# Design review: an antibody Fv against a bacterial XRE family regulator

The binder covers a surface of mixed character on its target, a bacterial transcriptional regulator of the XRE family. Helices and adjoining loops present aliphatic and aromatic side chains, exposed backbone and several charged residues. The binder is an antibody Fv that meets this surface through the CDR loops of its heavy chain. All structures and binding outcomes here are computed, and none has been tested by experiment.

Target sequence: MPKKPPDSPILDARYWKLMKRVAANIKRVRSERRLTQEDMLSLGFERRWFQRIESGTYSVSLPTLDRLARAFKVDVSEFFHP

Starting design: VH: QVQLVQSGAEVKKPGSSVKVSCKASGGRISFLLISWVRQAPGQGLEWMGWIIAVYDTTNYAQKFQGRVIITADESSNTAYMELNSLKSEDTAVYYCAKGHLYIPPDDGYAMYNYIEIWGQGTMVTVSS VL: DIVLTQTPLSLPVSLGDQASISCRSSQSVVDSDGDSWLHWYLQKPGQSPKLLIYKASNRASGVPDRFSGSGSGTDFTLKISRVEAEDLGVYFCSQSDPYMRVTFGAGTKLELK

Computed backbone of the complex, before any changes:
């Protein structure tokens, strides 16, 4: 099971709005590349964890974004589109 | 279910190279963790390396660094292991294997695996 | 590299016996979630190895419940509650470190007395 994020003042509503934007972009790029959630399981992403990434309820790390960018064959900036 | 079928037995001379193929069915080779493990006659298992083609990533055991090249070809759904500068002690059965890959959610640098499915093995004999 | 030490190297048994095989790692094989990345394979005569136990205690699909794995950290045990003829062969433990480097134990040959 993924761990809860630490309790922190910087992880506020503005931060989670950013995570929602990043999550939406991850889902968009995955769909454009025709990658399934089952493909993500094969690439090592546990099912519930990846669902939380794409729903914007998980605080993704830069190394995780880099792995996704490699898998999707995009620059990591693609995950930050407004 | 993924299946792995390897190329046939080979007899090689010292100093030459061998390239063993591993054709996957039931899955796309680019999305599989493919490992190579060898076993000399009467001996244990020795990990040689792995490839995850979609991540553009390979890793080789230190013993084989510089002598082994592991590749994958998406169009033929086949992985390859090439071992160069063969010696008699390279006589072994060479296995390809599909692994289960795991990334811990809170540690973005770590990756773990275990082998799920083994190919049938390819005997490579190196003799003068 | 993490070294795995299996004991015994040869284990003669009679059918119906309980068998116990030990694997000790030179370093902890525990991930950040507390899971041990220590696995067991069975290689029957003339065959490829087959996954038996993954992550110390989880049986692979189709593996009978007479096989059980236990241990954490550095000391691991595989037990067979009642040995059957199809259980004969060589048992290997294996580990993955956080960089996916893999090592194997030397193997334990389970054979008839």
């Amino acid at each position: 099971m993924p761990k809860k994020p630490p309790d922190s003042p910087i992880l506020d509503a503005r931060y989670w709005k950013l995570m929602k934007r990043v999550a939406a972009n991850i889902k968009r790029v995955r769909s454009e590349r025709r990658l399934t959630q089952e493909d993500m399981l094969s690439l090592g992403f546990e099912r519930r964890w990846f669902q939380r990434i794409e729903s914007g309820t998980y605080s993704v790390s830069l190394p995780t974004l880099d792995r996704l960018a490699r898998a999707f064959k995009v620059d990591v900036s693609e995950f930050f589109h407004p | 279910q993924v299946q792995l079928v390897q190329s046939g037995a080979e007899v090689k001379k010292p100093g030459s190279s061998v390239k063993v193929s591993c054709k996957a069915s039931g899955g796309r080779i680019s999305f599989l963790l493919i490992s190579w493990v060898r076993q000399a006659p009467g001996q244990g298992l020795e990990w040689m390396g792995w490839i995850i083609a979609v991540y553009d990533t390979t890793n080789y055991a230190q013993k084989f660094q510089g002598r082994v090249i592991i590749t994958a070809d998406e169009s033929s759904n086949t992985a390859y292991m090439e071992l160069n500068s063969l010696k008699s002690e390279d006589t072994a059965v060479y296995y390809c294997a599909k692994g289960h890959l795991y990334i811990p959610p809170d540690d973005g640098y770590a990756m773990y695996n275990y082998i799920e499915i083994w190919g049938q093995g390819t005997m490579v004999t190196v003799s003068s | 590299d993490i070294v795995l030490t299996q004991t015994p190297l040869s284990l003669p048994v009679s059918l119906g016996d309980q068998a116990s095989i030990s694997c000790r790692s030179s370093q902890s094989v525990v991930d950040s979630d507390g899971d041990s990345w220590l696995h067991w394979y069975l290689q029957k005569p003339g065959q490829s190895p087959k996954l038996l136990i993954y992550k110390a205690s989880n049986r692979a699909s189709g593996v009978p419940d007479r096989f059980s794995g236990s241990g954490s950290g550095t000391d691991f045990t595989l037990k067979i509650s009642r040995v059957e003829a199809e259980d004969l062969g060589v048992y290997f433990c294996s580990q993955s470190d956080p960089y996916m480097r893999v090592t194997f134990g030397a193997g334990t040959k389970l054979e008839l007395k």

Numbering runs sequentially along each chain, and binder residues are labelled heavy or light. At the start, heavy Phe31 in CDR-H1 rests on target Leu35, Asp39 and Leu43. CDR-H2 covers target Leu43, Arg67 and Ala71, and its heavy Asp56 forms a salt bridge with target Lys73. CDR-H3 stretches across target Gly44, Phe45, Trp49, Tyr58, Pro63 and Arg67. Each step is compared with the baseline, the best design up to that point.

## Step 1. Heavy Pro105 to Ile and heavy Tyr109 to Phe

Both swaps fall in CDR-H3. Heavy Pro105 lies against target Pro2 and Trp49, with a backbone hydrogen bond to target Tyr58. Heavy Tyr109 touches target Pro63, and its backbone bonds to target Arg67.

The modelled interaction gets weaker, and the pair is dropped. The complex is too uncertain for new contacts to be described, and this step cannot separate the effects of the swaps.

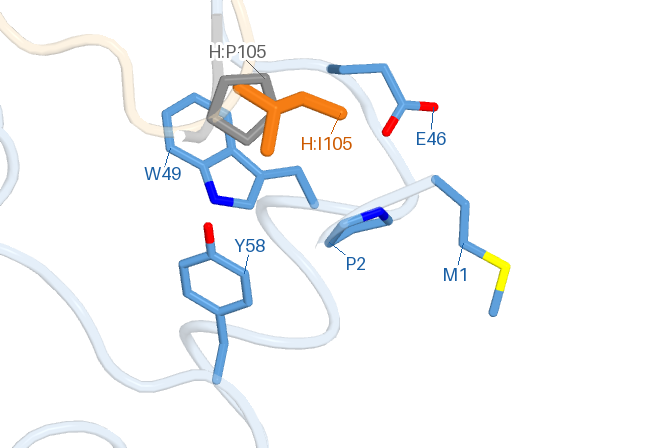
Heavy Pro105 to Ile, with the old side chain in gray, the new one in orange, and target residues including Pro2, Trp49 and Tyr58 in blue. These views use one predicted model apiece and draw its polar contacts as dashes; the text counts only contacts that most of the models share.

## Step 2. Heavy Ile103 to Val

Heavy Ile103 in CDR-H3 nestles among target Gly44, Phe45, Trp49 and Arg67, and its backbone hydrogen-bonds to that of Gly44. Valine keeps the branched shape but is a carbon shorter.

The swap is predicted to be tolerated, with no clear gain, so isoleucine stays. Valine retains the backbone bond but no longer reaches target Phe45, while heavy Tyr109 gains packing and a hydrogen bond with target Asp66. The loss and the gain may offset each other.

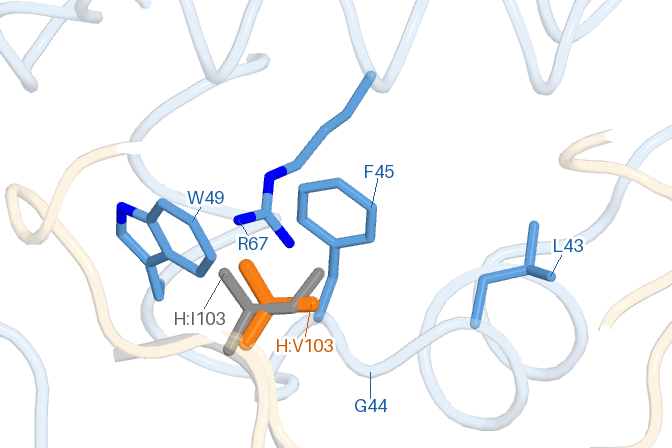
Heavy Ile103 to Val among target Leu43, Gly44, Phe45, Trp49 and Arg67.

## Step 3. Light Asp33 to Ser

Light Asp33 in CDR-L1 has no lasting contact with the target. Serine replaces its negative charge with a small, neutral hydroxyl.

Predicted affinity is higher, and light Ser33 enters the baseline. The serine makes no steady contact either, although heavy Asp106 now packs against target Tyr58. An indirect effect on CDR-H3 is possible, but the contacts do not establish a cause.

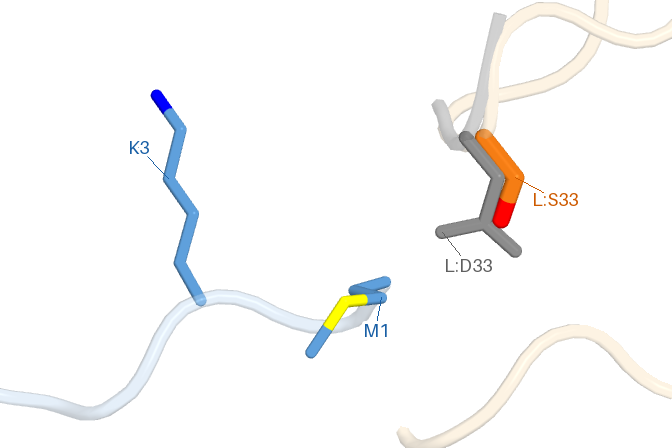
Light Asp33 to Ser, shown with target Met1 and Lys3.

## Step 4. Heavy Pro105 to Val

In the current baseline, heavy Pro105 sits against target Pro2 and Trp49. Valine is similar in size but lacks the ring that restrains proline's backbone.

This swap is predicted to be damaging and is not kept. Valine touches the same partners and adds target Tyr58, but heavy Asp106 loses its packing on that tyrosine. Proline probably supplies a loop shape that hydrophobic contact alone cannot replace.

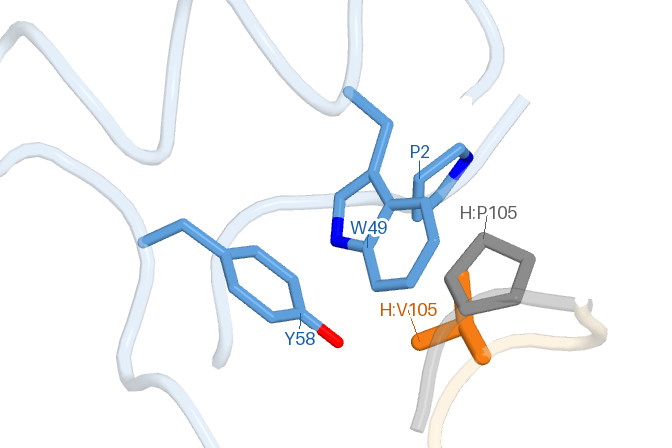
Heavy Pro105 to Val beside target Pro2, Trp49 and Tyr58.

## Step 5. Heavy Ser30 to Gly and heavy Val54 to Thr

Heavy Ser30 in CDR-H1 has no regular partner on the target. Heavy Val54 in CDR-H2 leans on target Leu43 and Ala71, and its backbone hydrogen-bonds to target Lys73.

With both swaps the modelled interaction gets stronger, and both are carried forward. Glycine adds no contact, and threonine reproduces those of valine. Glycine may ease a backbone turn, or threonine may suit a partly exposed site, but the contacts leave the gain unexplained and neither swap can be credited alone.

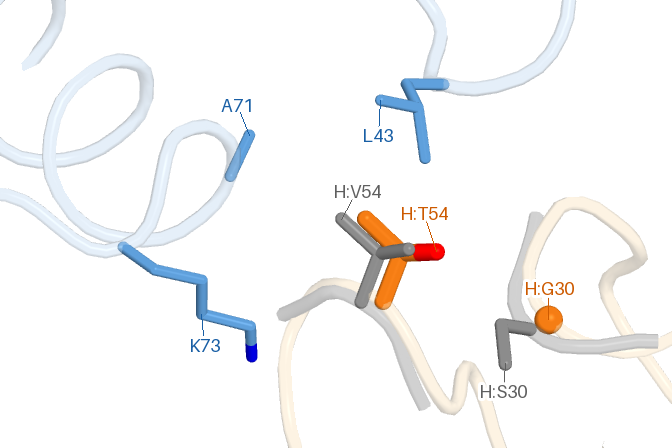
Heavy Val54 to Thr and heavy Ser30 to Gly, with target Leu43, Ala71 and Lys73.

## Step 6. Heavy Tyr109 to Asp

Heavy Tyr109 now lies against target Pro63 and Asp66 and hydrogen-bonds to the latter, while its backbone bonds to target Arg67. The swap trades its long aromatic side chain for a short acidic one.

Predicted affinity is lower, so tyrosine remains. Only the backbone bond survives at this position. The lost side-chain contacts are a likely cause, and a carboxylate is also a poor partner for target Asp66.

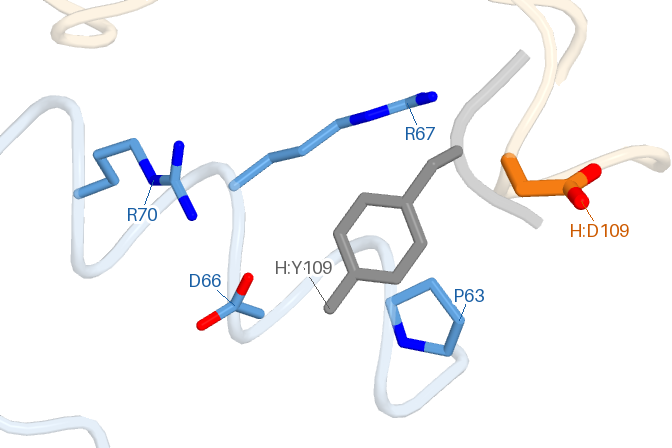
Heavy Tyr109 to Asp near target Pro63, Asp66, Arg67 and Arg70.

## Step 7. Heavy Asp106 to Thr

Heavy Asp106 in CDR-H3 both touches target Tyr58 and hydrogen-bonds to it. Threonine is polar too, but neutral and branched close to the backbone.

The modelled interaction gets weaker, leaving the baseline unchanged. Threonine finds no stable partner, and heavy Pro105 slips away from target Pro2. Aspartate, a good acceptor for a tyrosine hydroxyl, appears to help hold this part of the loop in place.

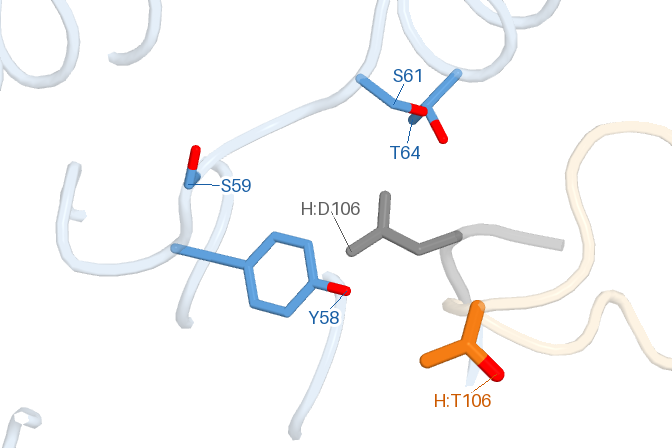
Heavy Asp106 to Thr with target Tyr58, Ser59, Ser61 and Thr64.

## Step 8. Heavy Ile103 to Val

The swap from step 2 returns on a baseline that includes light Ser33, heavy Gly30 and heavy Thr54. Heavy Ile103 still contacts target Gly44, Phe45, Trp49 and Arg67.

Here the swap is predicted to be damaging, and isoleucine is retained. Valine again loses target Phe45, this time with no gain elsewhere. Heavy Tyr109 already engages target Asp66, which may be why nothing offsets the loss. A swap that is neutral in one background need not be neutral in another.

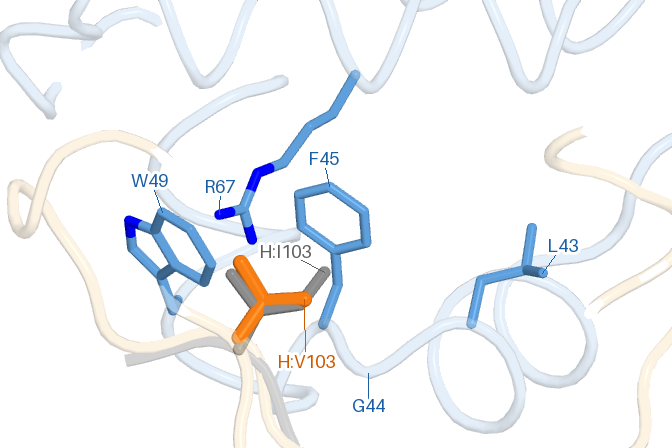
Heavy Ile103 to Val, shown with target Gly44, Phe45, Trp49 and Arg67.

## Step 9. Heavy Pro105 to Ile

This swap from step 1 now comes alone. It places a larger hydrophobic side chain where heavy Pro105 meets target Pro2 and Trp49.

Predicted affinity is lower, and proline stays. Isoleucine keeps only target Trp49, and heavy Tyr109 loses touch with target Pro63. As with valine, another part of CDR-H3 is disturbed, which supports a role for proline in shaping the loop.

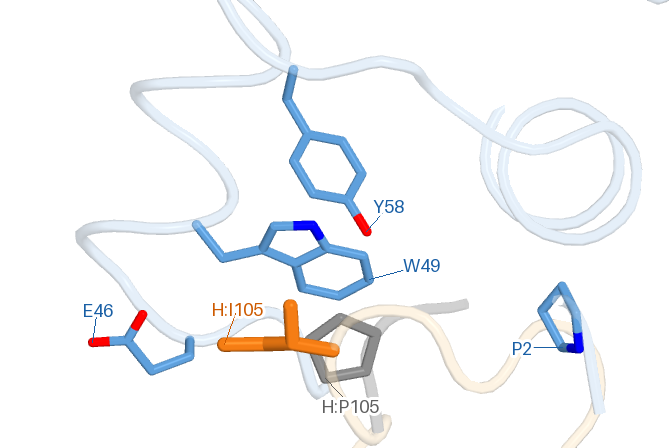
Heavy Pro105 to Ile alongside target Pro2, Glu46, Trp49 and Tyr58.

## Step 10. Heavy Ile103 to Ser

A small polar residue replaces heavy Ile103, which fills the space between target Gly44, Phe45, Trp49 and Arg67.

The modelled interaction gets much weaker, and the swap is discarded. Serine keeps the backbone bond to target Gly44 and adds a hydrogen bond to target Arg67, but all the packing at this position disappears. The backbones of heavy Gly108, Tyr109 and Ala110 also release that arginine. Together with the milder valine results, this suggests that the site needs nonpolar bulk.

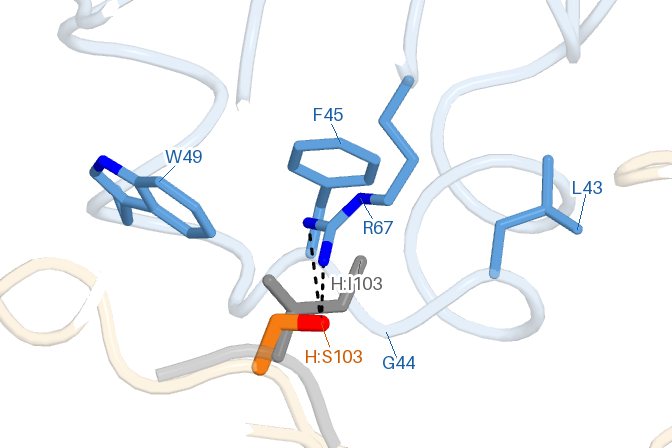
Heavy Ile103 to Ser among target Gly44, Phe45, Trp49 and Arg67.

## Step 11. Heavy Tyr109 to Phe

The other swap from step 1 removes just the hydroxyl of heavy Tyr109, a residue that rests on target Pro63 and Asp66 and hydrogen-bonds to that aspartate.

Predicted affinity is far lower, so the baseline stands. Phenylalanine holds on to target Pro63 and the backbone bond to target Arg67, but loses all contact with target Asp66. The hydroxyl therefore seems important, although the contacts do not explain why phenylalanine fares worse than aspartate does in step 6.

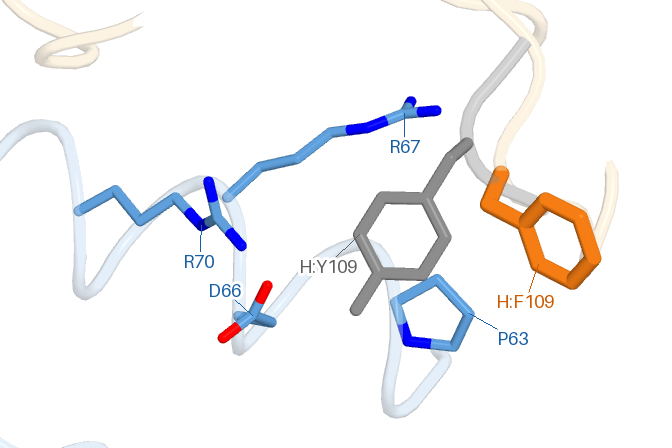
Heavy Tyr109 to Phe beside target Pro63, Asp66, Arg67 and Arg70.

## Step 12. Heavy Tyr109 to Ser

Serine offers a hydroxyl without the ring through which heavy Tyr109 reaches target Pro63 and Asp66.

The swap is predicted to be severely damaging and is not adopted. Serine has no persistent target contact, even through its backbone, and heavy Ala110 also loses its bond to target Arg67. The position apparently needs the whole tyrosine, with the ring providing both packing and reach for the hydroxyl.

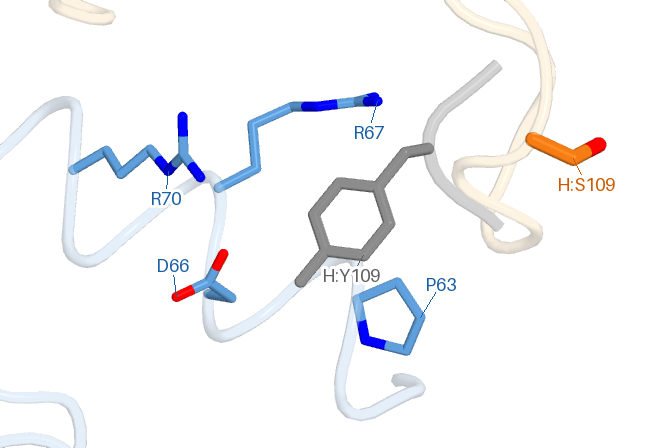
Heavy Tyr109 to Ser with target Pro63, Asp66, Arg67 and Arg70.

## Step 13. Heavy Tyr55 to Leu

Heavy Tyr55 in CDR-H2 lies across target Leu43, Arg67 and Ala71 and hydrogen-bonds to the backbone of that leucine. Its replacement is hydrophobic but has neither ring nor hydroxyl.

The modelled interaction gets far weaker, and tyrosine is kept. Heavy Leu55 touches only target Ala71. It is probably too short to span the site, and its side chain cannot form the hydrogen bond.

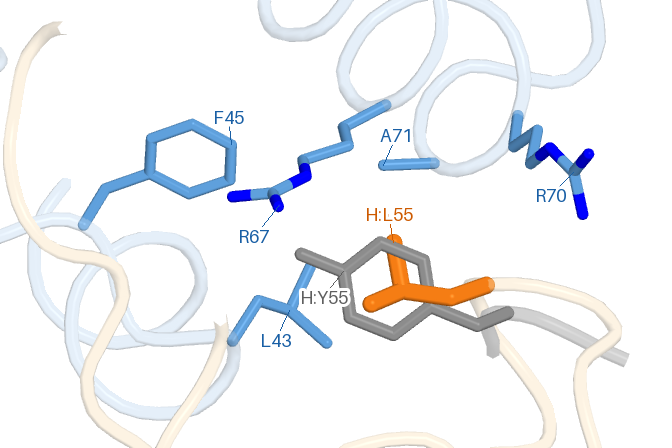
Heavy Tyr55 to Leu among target Leu43, Phe45, Arg67, Arg70 and Ala71.

## Step 14. Heavy Tyr55 to Met

Methionine, longer and more flexible than leucine, takes the place of heavy Tyr55 against target Leu43, Arg67 and Ala71.

Predicted affinity is again much lower, and the baseline does not change. Methionine reaches target Leu43 and Ala71 but misses target Arg67 and the hydrogen bond. Both replacements share these losses, which points to a need for tyrosine's flat ring and polar tip.

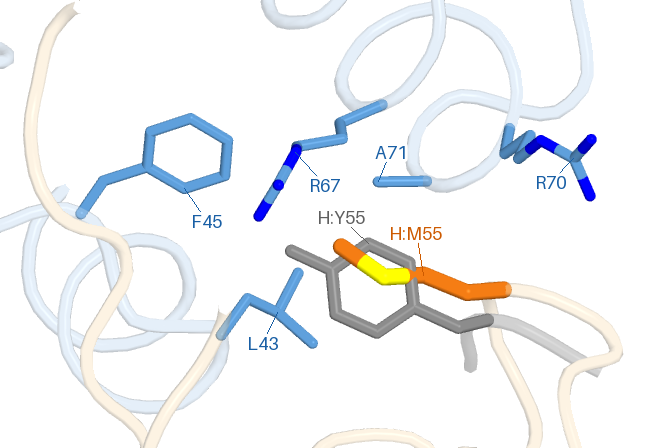
Heavy Tyr55 to Met, shown with target Leu43, Phe45, Arg67, Arg70 and Ala71.

## Step 15. Heavy Thr57 to Glu

Heavy Thr57 in CDR-H2 makes no consistent contact with the target. Glutamate lengthens the side chain and adds a negative charge.

The swap is predicted to be advantageous and joins the baseline. Heavy Glu57 forms salt bridges with target Arg67 and Arg70, and heavy Tyr55 gains packing on the latter. Meanwhile, target Arg67 gives up its bonds to the backbones of heavy Gly108, Tyr109 and Ala110. Pairing the arginines with a full negative charge seems to outweigh that loss.

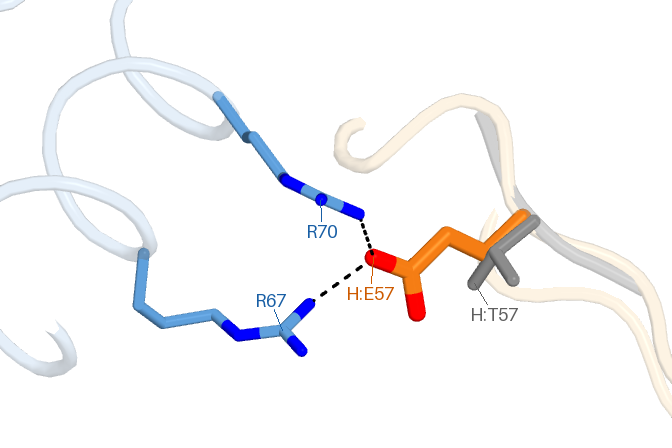
Heavy Thr57 to Glu beside target Arg67 and Arg70.

## Step 16. Heavy Glu57 to Lys

This swap reverses the charge of heavy Glu57, which bridges target Arg67 and Arg70.

The modelled interaction gets much weaker, so glutamate stays. Lysine settles on no target residue, and heavy Tyr55 loses target Arg70. The CDR-H3 backbone bonds to target Arg67 return but do not compensate. Repulsion from the arginines probably adds to the cost of losing the salt bridges.

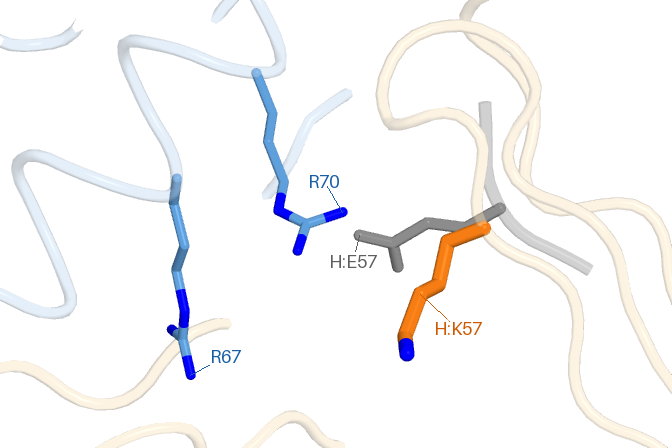
Heavy Glu57 to Lys with target Arg67 and Arg70.

## Step 17. Heavy Glu57 to Asn

A shorter, neutral amide replaces heavy Glu57 opposite its partners, target Arg67 and Arg70.

Predicted affinity is lower, though by less than with lysine, and glutamate is retained. Asparagine makes no lasting contact, and target Arg67 again bonds to the CDR-H3 backbone. The series fits an electrostatic explanation, with negative favored over neutral and neutral over positive.

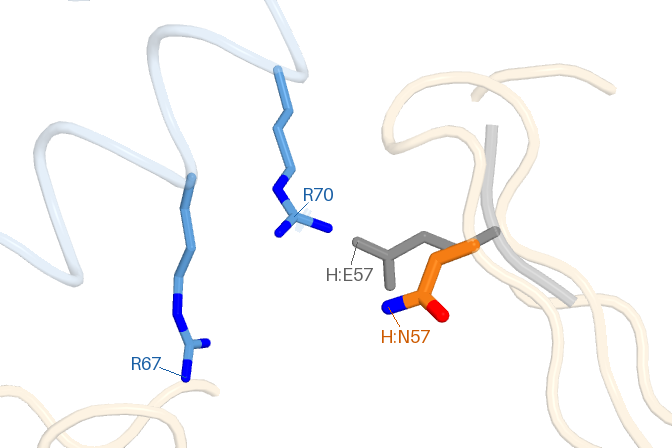
Heavy Glu57 to Asn, shown with target Arg67 and Arg70.

## The resulting design

The best design is the one from step 15. It carries light Asp33 to Ser, heavy Ser30 to Gly, heavy Val54 to Thr and heavy Thr57 to Glu. Its predicted affinity is far higher than that of the start, and its interface is modelled with confidence. It also shows a salt bridge between heavy Arg28 and target Asp39, which cannot be traced to a particular swap.

Final design: VH: QVQLVQSGAEVKKPGSSVKVSCKASGGRIGFLLISWVRQAPGQGLEWMGWIIATYDETNYAQKFQGRVIITADESSNTAYMELNSLKSEDTAVYYCAKGHLYIPPDDGYAMYNYIEIWGQGTMVTVSS VL: DIVLTQTPLSLPVSLGDQASISCRSSQSVVDSSGDSWLHWYLQKPGQSPKLLIYKASNRASGVPDRFSGSGSGTDFTLKISRVEAEDLGVYFCSQSDPYMRVTFGAGTKLELK

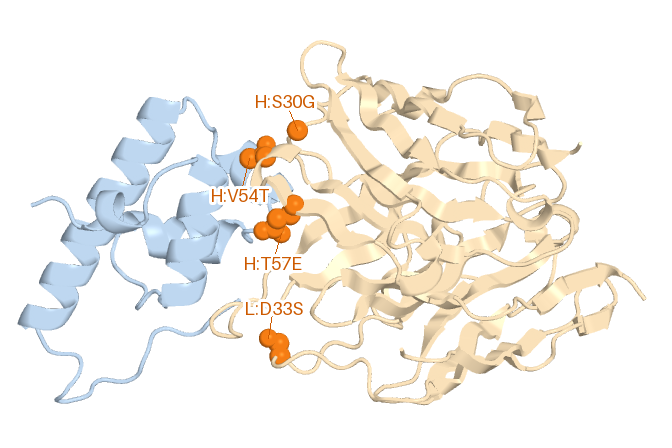
The whole final complex, with the target in pale blue, the binder in pale orange and the side chains that differ from the start as orange spheres.

## What this target wants from a binder

The predictions favor nonpolar packing combined with well-placed polar groups. In CDR-H3, that means isoleucine at heavy 103 to reach target Phe45, proline at heavy 105 against target Trp49, aspartate at heavy 106 for target Tyr58, and tyrosine at heavy 109 for target Pro63 and Asp66. In CDR-H2, it means tyrosine at heavy 55, bonded to the backbone of target Leu43, and glutamate at heavy 57, facing target Arg67 and Arg70.

Light Ser33 and the pair of heavy Gly30 and Thr54 are also favored, for less certain reasons. Heavy Arg28, Phe31, Asp56, Leu101 and Met111 complete the modelled interface, but their preferences remain unexplored.

The models argue against shrinking heavy Ile103 or making it polar, replacing heavy Pro105 with a branched residue, and trading heavy Asp106 for threonine. They strongly disfavor aliphatic substitutes for heavy Tyr55, keeping only the ring or only the hydroxyl of heavy Tyr109, and a positive charge at heavy 57.